Reshaping a nanobody against a MerR family regulator

The surface this binder is modelled to cover consists of helical stretches and a short loop, with a mixture of charged, aliphatic and aromatic side chains. It belongs to a MerR family transcriptional regulator from Lactococcus, possibly just one domain of that protein.

The target's sequence is: MKELKMPTIQEVSRKFKVSSSSIRFYERKGFLSIPRDKNGNRIFDEESLTRLELVLHYRTAGVSLEDIHEIFKNYMNHQVSVQLLKKTAQDLDNKIAELEKTRVFLADKIIFHEQLAQKEKG

The binder is a nanobody that starts as: QVQLVESGGGLVRTGGSLRLSCAASGSIRLGFELKWYRQAPGLQREWIATIAFKDGFKYASSVEGRFTGSRENEETVYLYLNNLEPEDTAVYYCEVADFLRSRVYWGQGTQVTVSS

Folding the sequences together gives this model.
């Protein structure tokens, strides 16, 4: 504990690029258990910071809050985490397929307008 | 790179006690999931204890009641070995699962020898 520096919620917000309101939301939902000092200020210990970072990683990957809750609840049963994360991986694969379709559409539009531009200059 | 160092092993008589420590350097955080294993000569590595998040400690039935884990700080975890028997003779290892980096780290181990 001697080397521990306790960042403010604003410093945590900056470090993790997440709003203070989101941090408070995750606390209210039970993902974080953050101690308070005598003035009511949050004391972000290592466990709190680590759990926040993990929640944010899962959220960025598209894991639902419900699934994150189940993962944390079942932390010693890694098969639960595998099942839930595979579900998210499948959803991600579906999104990638949709983006490939969009890329093809855009490429076609570029060619179409290039052809029209050539005729105008031509 | 990542360094986990077990220490505290040694030679002790049956009924004796030892305190093992697992110390981390670098970016490893010992509070996530830390497991203790041991490997006796000619046997496979055996799980003996787990420390996870805030839910405390779990122990293998072979050591429950005799071994106790404790968390000293972010960098050090202890395993107290009490009422040691010759069958506890093994190299003891700590393992850290870093959930943020999805990596597992092992130490080099510390030898415990229990004499009759």
């Amino acid at each position: 504990m001697k080397e521990l520096k306790m960042p403010t919620i604003q410093e945590v917000s900056r470090k993790f690029k997440v709003s203070s309101s989101s941090i408070r939301f995750y606390e209210r939902k039970g993902f974080l258990s953050i101690p308070r000092d005598k003035n009511g200020n949050r004391i972000f210990d290592e466990e709190s910071l680590t759990r926040l970072e993990l929640v944010l990683h899962y959220r960025t990957a598209g894991v639902s809050l419900e699934d994150i809750h189940e993962i944390f609840k079942n932390y010693m049963n890694h098969q639960v985490s595998v099942q839930l994360l595979k579900k998210t991986a499948q959803d991600l694969d579906n999104k990638i397929a949709e983006l490939e379709k969009t890329r093809v559409f855009l490429a076609d539009k570029i060619i179409f307008h290039e052809q029209l531009a050539q005729k105008e200059k031509g | 790179q990542v360094q986990l160092v077990e220490s505290g092993g040694g030679l002790v008589r049956t009924g004796g006690s030892l305190r093992l420590s697992c110390a981390a350097s670098g970016s490893i955080r010992l509070g996530f999931e830390l497991k203790w294993y041991r490997q006796a000569p000619g046997l496979q590595r055996e799980w003996i204890a787990t420390i996870a998040f805030k839910d405390g400690f779990k122990y293998a039935s072979s050591v429950e009641g005799r071994f106790t884990g404790s968390r000293e700080n972010e960098e050090t975890v202890y395993l107290y070995l009490n009422n040691l028997e010759p069958e506890d003779t093994a190299v003891y290892y700590c393992e850290v699962a870093d959930f943020l980096r999805s990596r597992v780290y092992w130490g080099q181990g510390t030898q415990v020898t229990v004499s009759s």

Every structure, gain and loss described here is a computational estimate, not a measurement. Numbering runs sequentially along each chain, without an antibody scheme. Each round makes replacements in the binder's CDR loops and is compared with the template, the best design so far. The first template is the starting nanobody, which the prediction cannot place on the target with confidence.

Does F53N/K54G/D55Q help or hurt binding? It hurts, according to the prediction. These replacements remove an aromatic ring and two charges from CDR2. Neither version has a reliable placement, so no contact explains the decline.

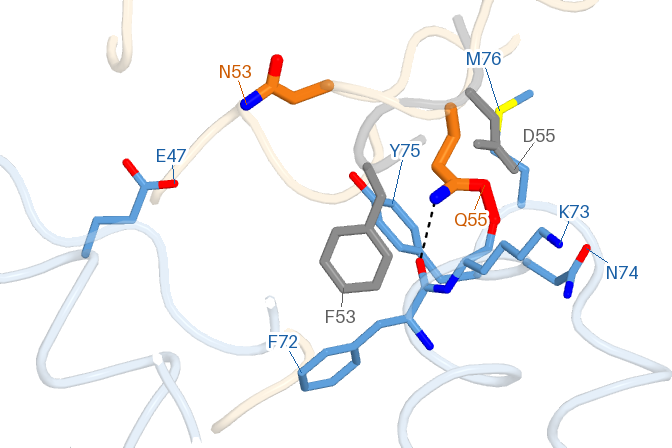
F53N and D55Q near the target's Glu47, Phe72 and Tyr75, with the old binder laid onto the new pose; old side chains are gray, new ones orange and target residues blue. Dashes in these pictures mark polar contacts in a single prediction; the description keeps to bonds found in a majority of the models.

Is F53W/D55I/K58H tolerated without loss of affinity? No, predicted affinity falls. CDR2 gains a larger ring and becomes more hydrophobic, but the binder still finds no convincing position.

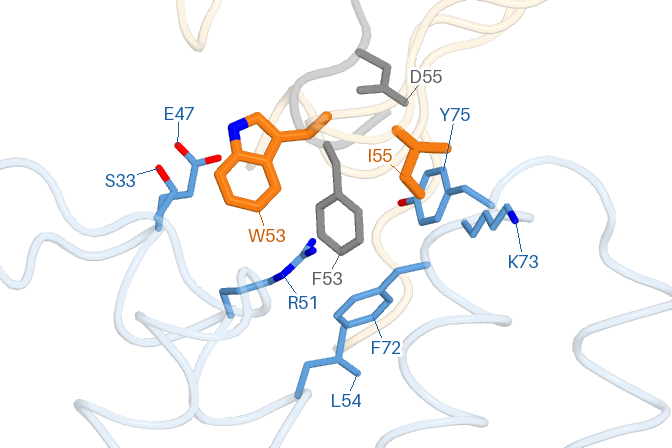
F53W and D55I with target residues including Arg51, Leu54 and Tyr75.

How would R29Y/D55E/L100F change engagement with the target? It weakens the modelled engagement. Rings enter CDR1 and CDR3 and an acid in CDR2 lengthens, while the placement remains too uncertain to interpret.

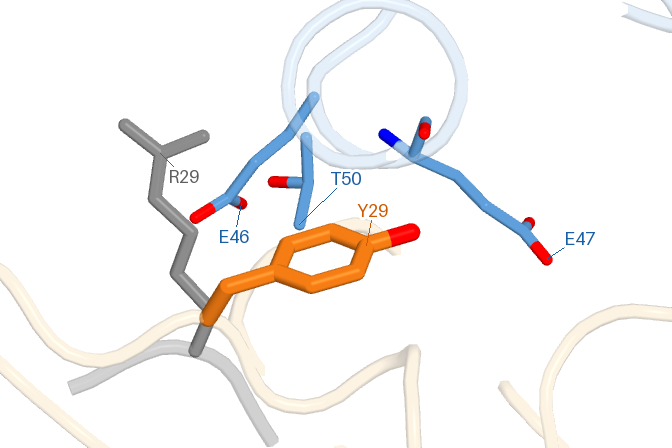
R29Y with the target's Glu46, Glu47 and Thr50.

What's the verdict on F32M/D55N/K58R? Unfavourable, with weaker predicted binding. A flexible chain replaces a CDR1 ring, and CDR2 loses an acid and trades one base for another. Again no dependable interface emerges.

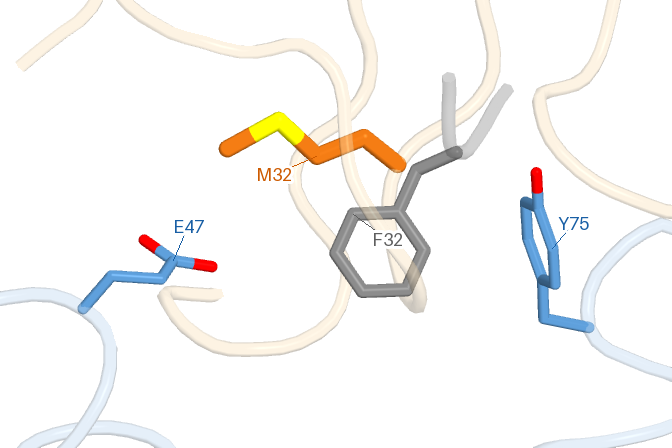
F32M with the target's Glu47 and Tyr75, the old binder laid onto the new pose.

With R29Q/F32Y/E33I, does the binder hold on any differently? Yes, its computed hold is weaker. CDR1 sheds two charges and gains a hydroxyl, without settling on the target.

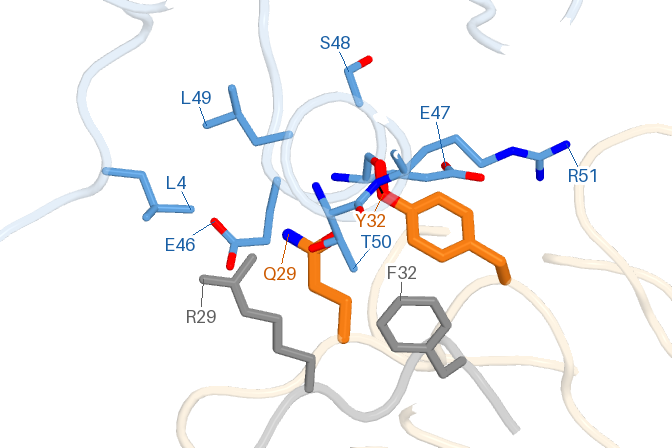
F32Y and R29Q with target residues including Glu46, Glu47, Thr50 and Arg51.

Does R29S/F53W/K54D hurt or help? It is predicted to hurt. CDR1 loses a positive charge, while CDR2 gains a tryptophan and has a charge reversed. There are no trustworthy contacts to compare.

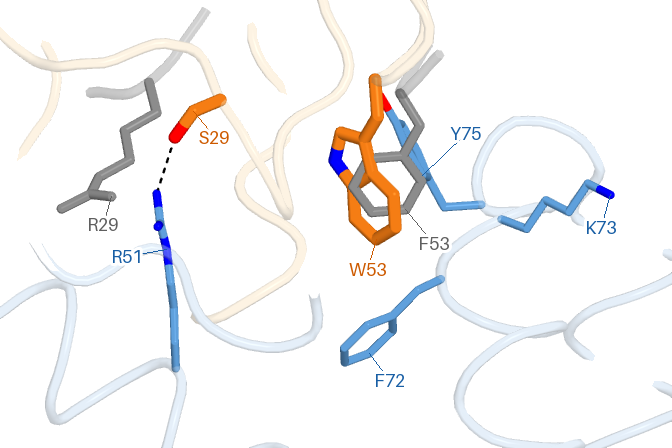
F53W and R29S near the target's Arg51, Phe72 and Tyr75, the old binder laid onto the new pose.

Can the binder accept E33I/D55E/L100F and keep its affinity? No, computed affinity drops. CDR1 and CDR3 become more hydrophobic and the CDR2 acid lengthens, but the docking stays unresolved. The starting design remains the template.

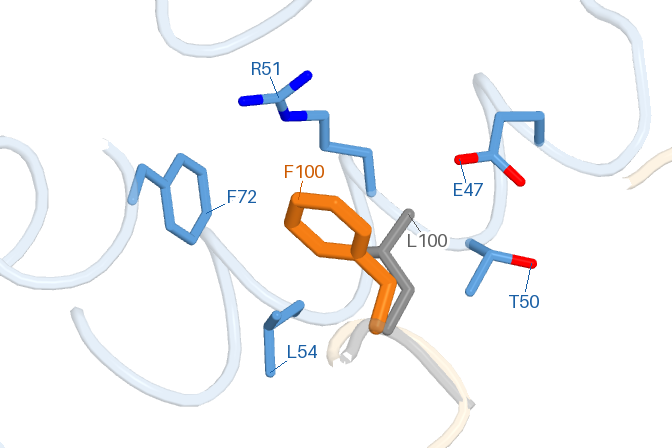
L100F near the target's Thr50, Arg51 and Leu54, the old binder laid onto the new pose.

What does L30F/F57T/F99W do to engagement? It strengthens predicted engagement, and the variant becomes the template. The binder now has a credible placement, with Trp99 in CDR3 lying against the target's Leu54, Ile71 and Tyr75. Its Phe30 in CDR1 and Thr57 in CDR2 make no consistent contact. Tryptophan's broad ring plausibly covers this hydrophobic patch better than phenylalanine could, although the gain belongs to the replacements as a group.

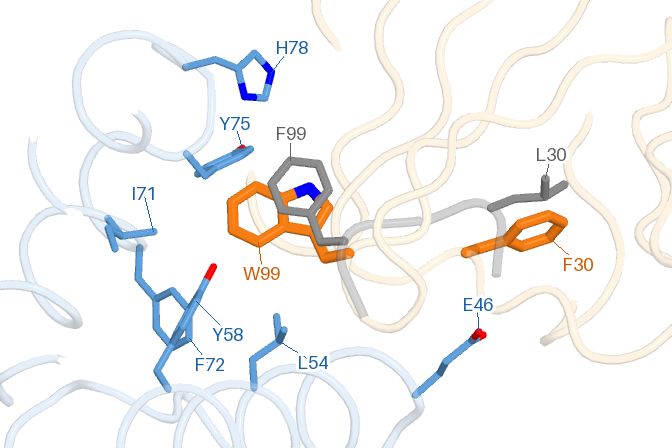
F99W and L30F with target residues including Leu54, Tyr58, Ile71, Phe72 and Tyr75.

How should we judge F53W/K54D/G56K? Favourably: modelled binding improves, and these CDR2 replacements are kept. The binder's Lys54 only grazed the target's Ser33 and Glu47, whereas Asp54 hydrogen-bonds to the target's Tyr75, a role the binder's Asp55 gives up. A carboxylate is a good acceptor for a tyrosine hydroxyl. The ring at binder position 53 moves from brushing the target's Glu47 to brushing Arg51, and the new Lys56 just reaches the target's Tyr75 and Met76.

The whole binder also shifts, bringing its Phe30 against the target's Glu46 and Thr50. F53W and K54D appeared earlier in a losing variant, so their value seems to depend on the surrounding sequence.

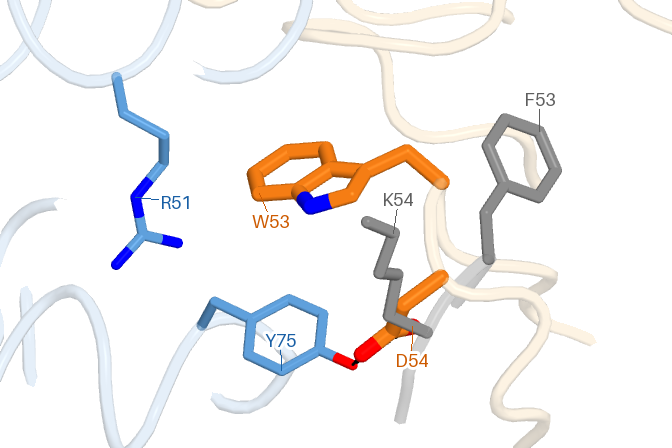
K54D and F53W with the target's Arg51 and Tyr75, the old binder laid onto the new pose.

If we swap in R29G/E33F, does the grip change? Yes, the binder is predicted to hold on better, giving a new template. In CDR1, position 29 has no lasting contact before or after. The binder's Glu33 hydrogen-bonded to the target's His78, while Phe33 rests against Tyr75, Met76 and His78 together. A ring spread over these side chains may be worth more than the polar bond.

Elsewhere, the binder's Phe30 leaves the target's Glu46 and gains Arg51 and Leu54. Its Trp99 gives up packing on the target's Ile71 but hydrogen-bonds to Tyr58, and its Ala52 eases away from the target's Tyr75.

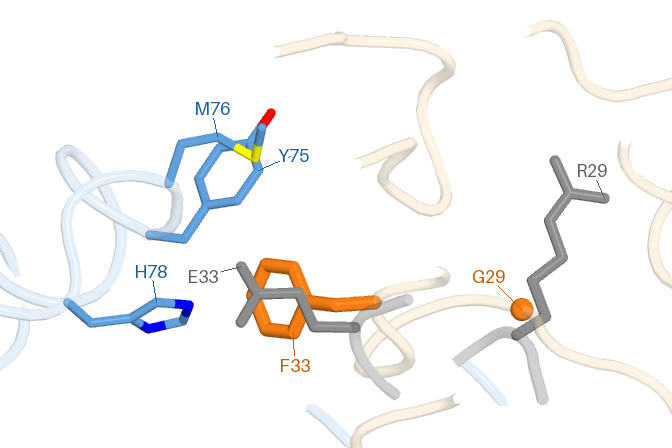
E33F and R29G with the target's Tyr75, Met76 and His78.

Is F33E/K56G/W99M a help or a hindrance? A large hindrance to predicted binding. The binder's Glu33 recovers the bond to the target's His78 but loses the ring's packing, and Gly56 only skims the target's Met76. Trp99 lay against the target's Leu54, Phe72 and Tyr75 and bonded to Tyr58; Met99 meets His78 instead. The binder's Leu100 also leaves the target's Thr50. New CDR2 contacts with the target's Tyr75 and Met76 evidently cannot make up for these losses.

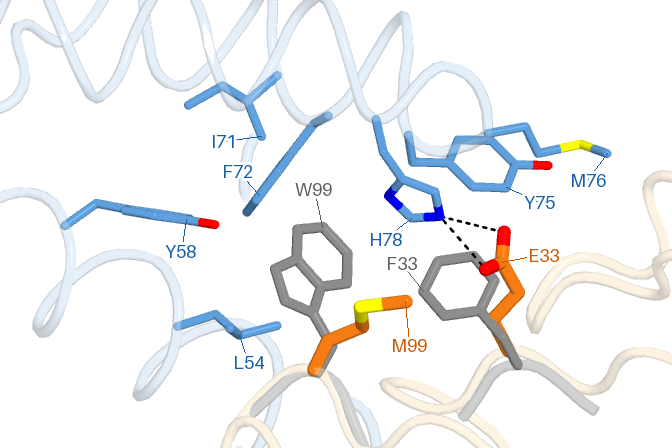
W99M and F33E with target residues including Leu54, Tyr58, Phe72, Tyr75 and His78.

Does affinity survive F30M/K56R/W99E? No, it falls sharply in the model. The binder's Met30 keeps the target's Glu47, Thr50 and Arg51 but loses Leu54. Its Glu99 retains the target's Leu54 and the bond to Tyr58, yet loses Phe72 and Tyr75, and its Leu100 leaves the target's Thr50. Arg56 does settle against the target's Met76, and the binder's Lys35 bonds to His78. Hydrogen bonds apparently cannot substitute for the missing aromatic surface.

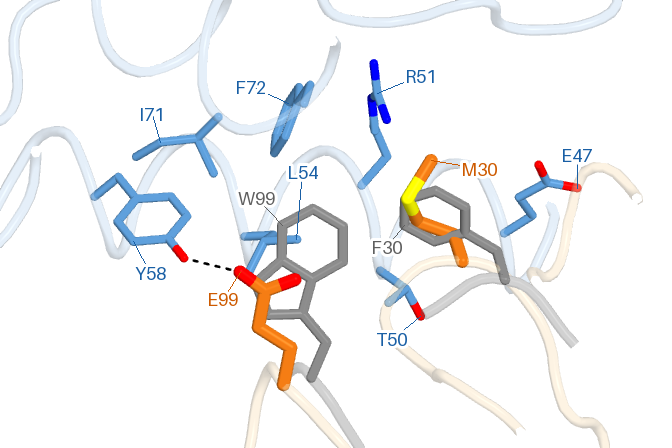
W99E and F30M with target residues including Thr50, Arg51, Leu54, Tyr58 and Phe72.

How does A52I/D54I/L100K affect engagement? Predicted engagement is far weaker, and the placement becomes unreliable. In the template, Ala52 of CDR2 sits lightly beside the target's Tyr75 and Met76, Asp54 bonds to Tyr75, and Leu100 of CDR3 lies on the target's Thr50, Glu53 and Leu54. Crowding at 52, loss of the acceptor at 54 or a charge at 100 could each be responsible.

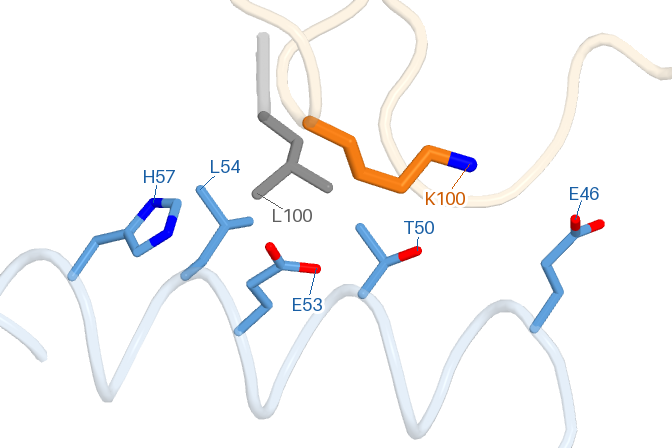
L100K near the target's Thr50, Glu53 and Leu54, the variant laid onto the template's pose.

What's the verdict on F33L/D54Q/K56H? Very unfavourable, with much weaker computed binding and no dependable docking. Leucine lacks the flat face that the binder's Phe33 offered the target's Tyr75, Met76 and His78. Glutamine is longer than Asp54 and uncharged, while histidine replaces a lysine at the contact's edge. Their effects cannot be separated.

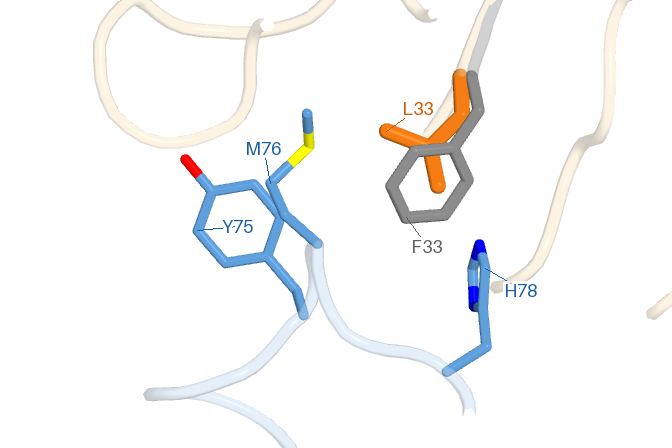
F33L with the target's Tyr75, Met76 and His78, the variant laid onto the template's pose.

Does the binder hold on differently with D54Q/K56I? Yes, its predicted hold is much poorer, and its position is again uncertain. The binder's Phe33 is intact, so these CDR2 changes suffice. Glutamine may fail to reproduce the short aspartate's bond to the target's Tyr75, though a branched isoleucine near Met76 could also interfere.

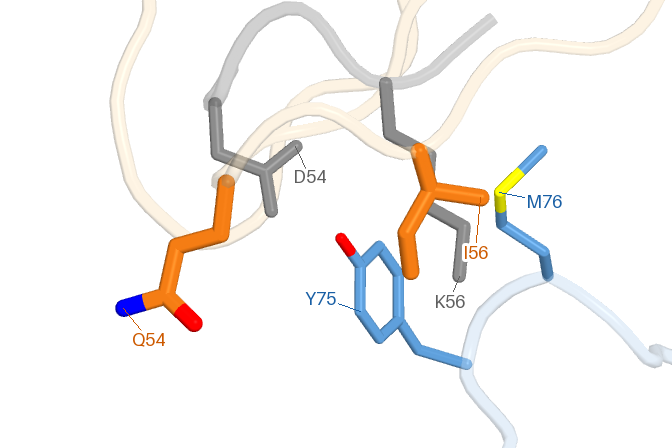
K56I and D54Q with the target's Tyr75 and Met76.

Does F32K/D55G/V104S hurt or help? It helps predicted binding and becomes the template. These positions, in CDR1, CDR2 and CDR3 respectively, have no persistent target contact before or after. The binder's Lys35 gains a hydrogen bond to the target's His78. The benefit may come indirectly through loop shape, but the contacts do not establish a cause.

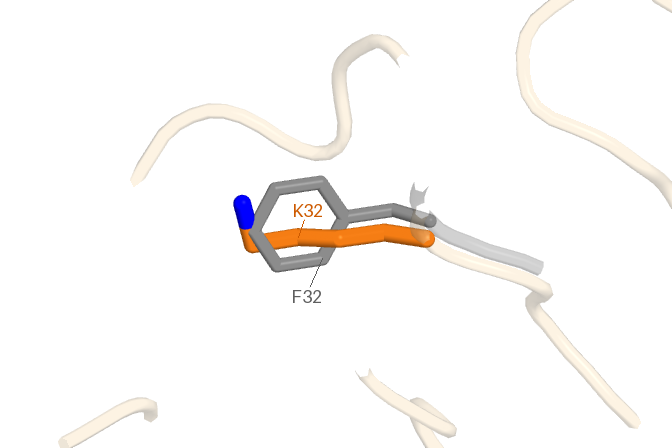
F32K, with no target residue close enough to be drawn.

Is F30H/A52I/L100P tolerated? No, much of the predicted affinity is lost, along with a reliable placement. The binder's Phe30 covered the target's Glu47, Thr50, Arg51 and Leu54, and histidine is smaller and more polar. Proline removes Leu100's reach toward the same helix and constrains the CDR3 backbone. Isoleucine may again crowd binder position 52.

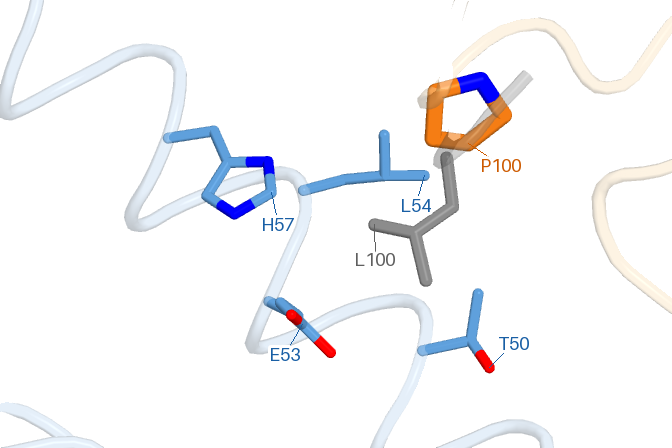
L100P near the target's Thr50, Glu53, Leu54 and His57, the variant laid onto the template's pose.

How would K56G/W99L alter engagement? It greatly weakens modelled engagement. The binder's Lys56 lay against the target's Met76, which glycine hardly reaches. Leu99 merely brushes the target's Leu54, losing Phe72, Tyr75 and the bond to Tyr58. Hydrophobicity alone seems insufficient at binder position 99, although K56G may share the blame.

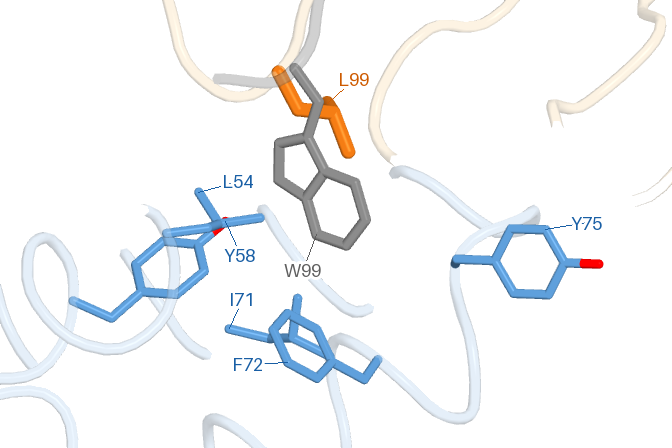
W99L with the target's Leu54, Tyr58, Ile71, Phe72 and Tyr75.

How does F33E/T57I/W99L fare? Unfavourably, with far weaker predicted binding. The binder's Glu33 bonds to the target's His78 in place of broad ring packing, and Leu99 moves to His78, away from the patch tryptophan covered. Position 57 in CDR2 grazes the target's Met76 either way. The binder also loses the Lys35 bond to His78 and the Lys56 packing on Met76. Removing both rings is the likeliest explanation.

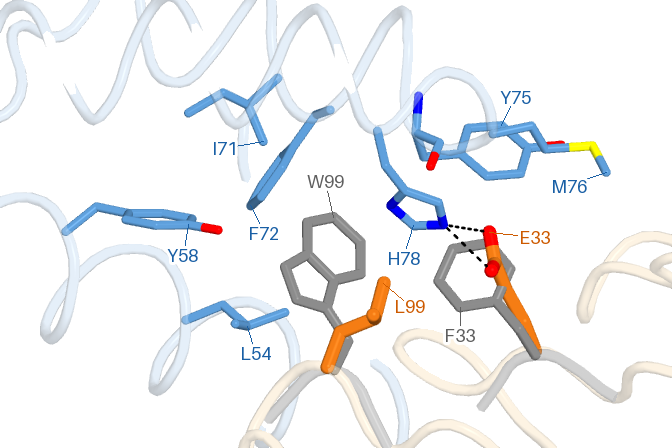
W99L and F33E with target residues including Leu54, Tyr58, Phe72, Tyr75, Met76 and His78.

The best design overall carries L30F/F57T/F99W, F53W/K54D/G56K, R29G/E33F and F32K/D55G/V104S. It is predicted to bind far better than the start, with a confidently modelled interface.

Its sequence is: QVQLVESGGGLVRTGGSLRLSCAASGSIGFGKFLKWYRQAPGLQREWIATIAWDGKTKYASSVEGRFTGSRENEETVYLYLNNLEPEDTAVYYCEVADWLRSRSYWGQGTQVTVSS

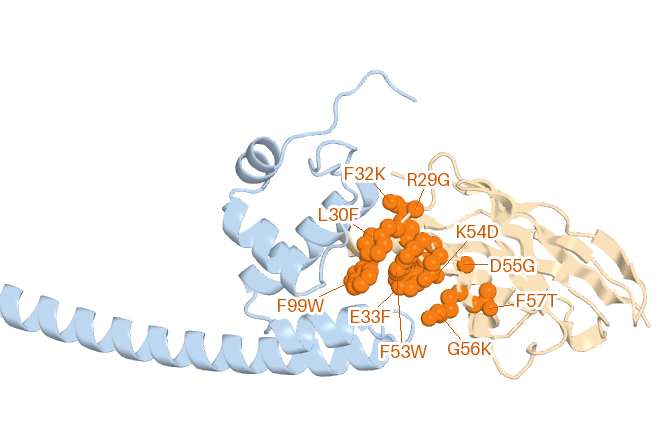
The final complex, with the target pale blue, the binder pale orange and side chains that differ from the start as orange spheres.

The predictions favour a binder that lays aromatic rings across this surface and supports them with well-placed hydrogen bonds, though no replacement is tested alone. The most consistent preference is tryptophan at binder position 99, covering the target's Leu54, Phe72 and Tyr75 while bonding to Tyr58. Phenylalanine at 33 suits the target's Tyr75, Met76 and His78, while phenylalanine at 30 and leucine at 100 cover the helix around the target's Thr50 and Leu54.

Around the target's loop, the models favour a short acid at binder position 54 and tryptophan at 53 against Tyr75. The binder's Lys56 and Thr50 lie against the target's Met76, and its Lys35 bonds to His78. The predictions argue against giving up the rings at binder positions 30, 33 and 99, replacing the aspartate at 54, enlarging the alanine at 52 to isoleucine, or putting lysine or proline at 100.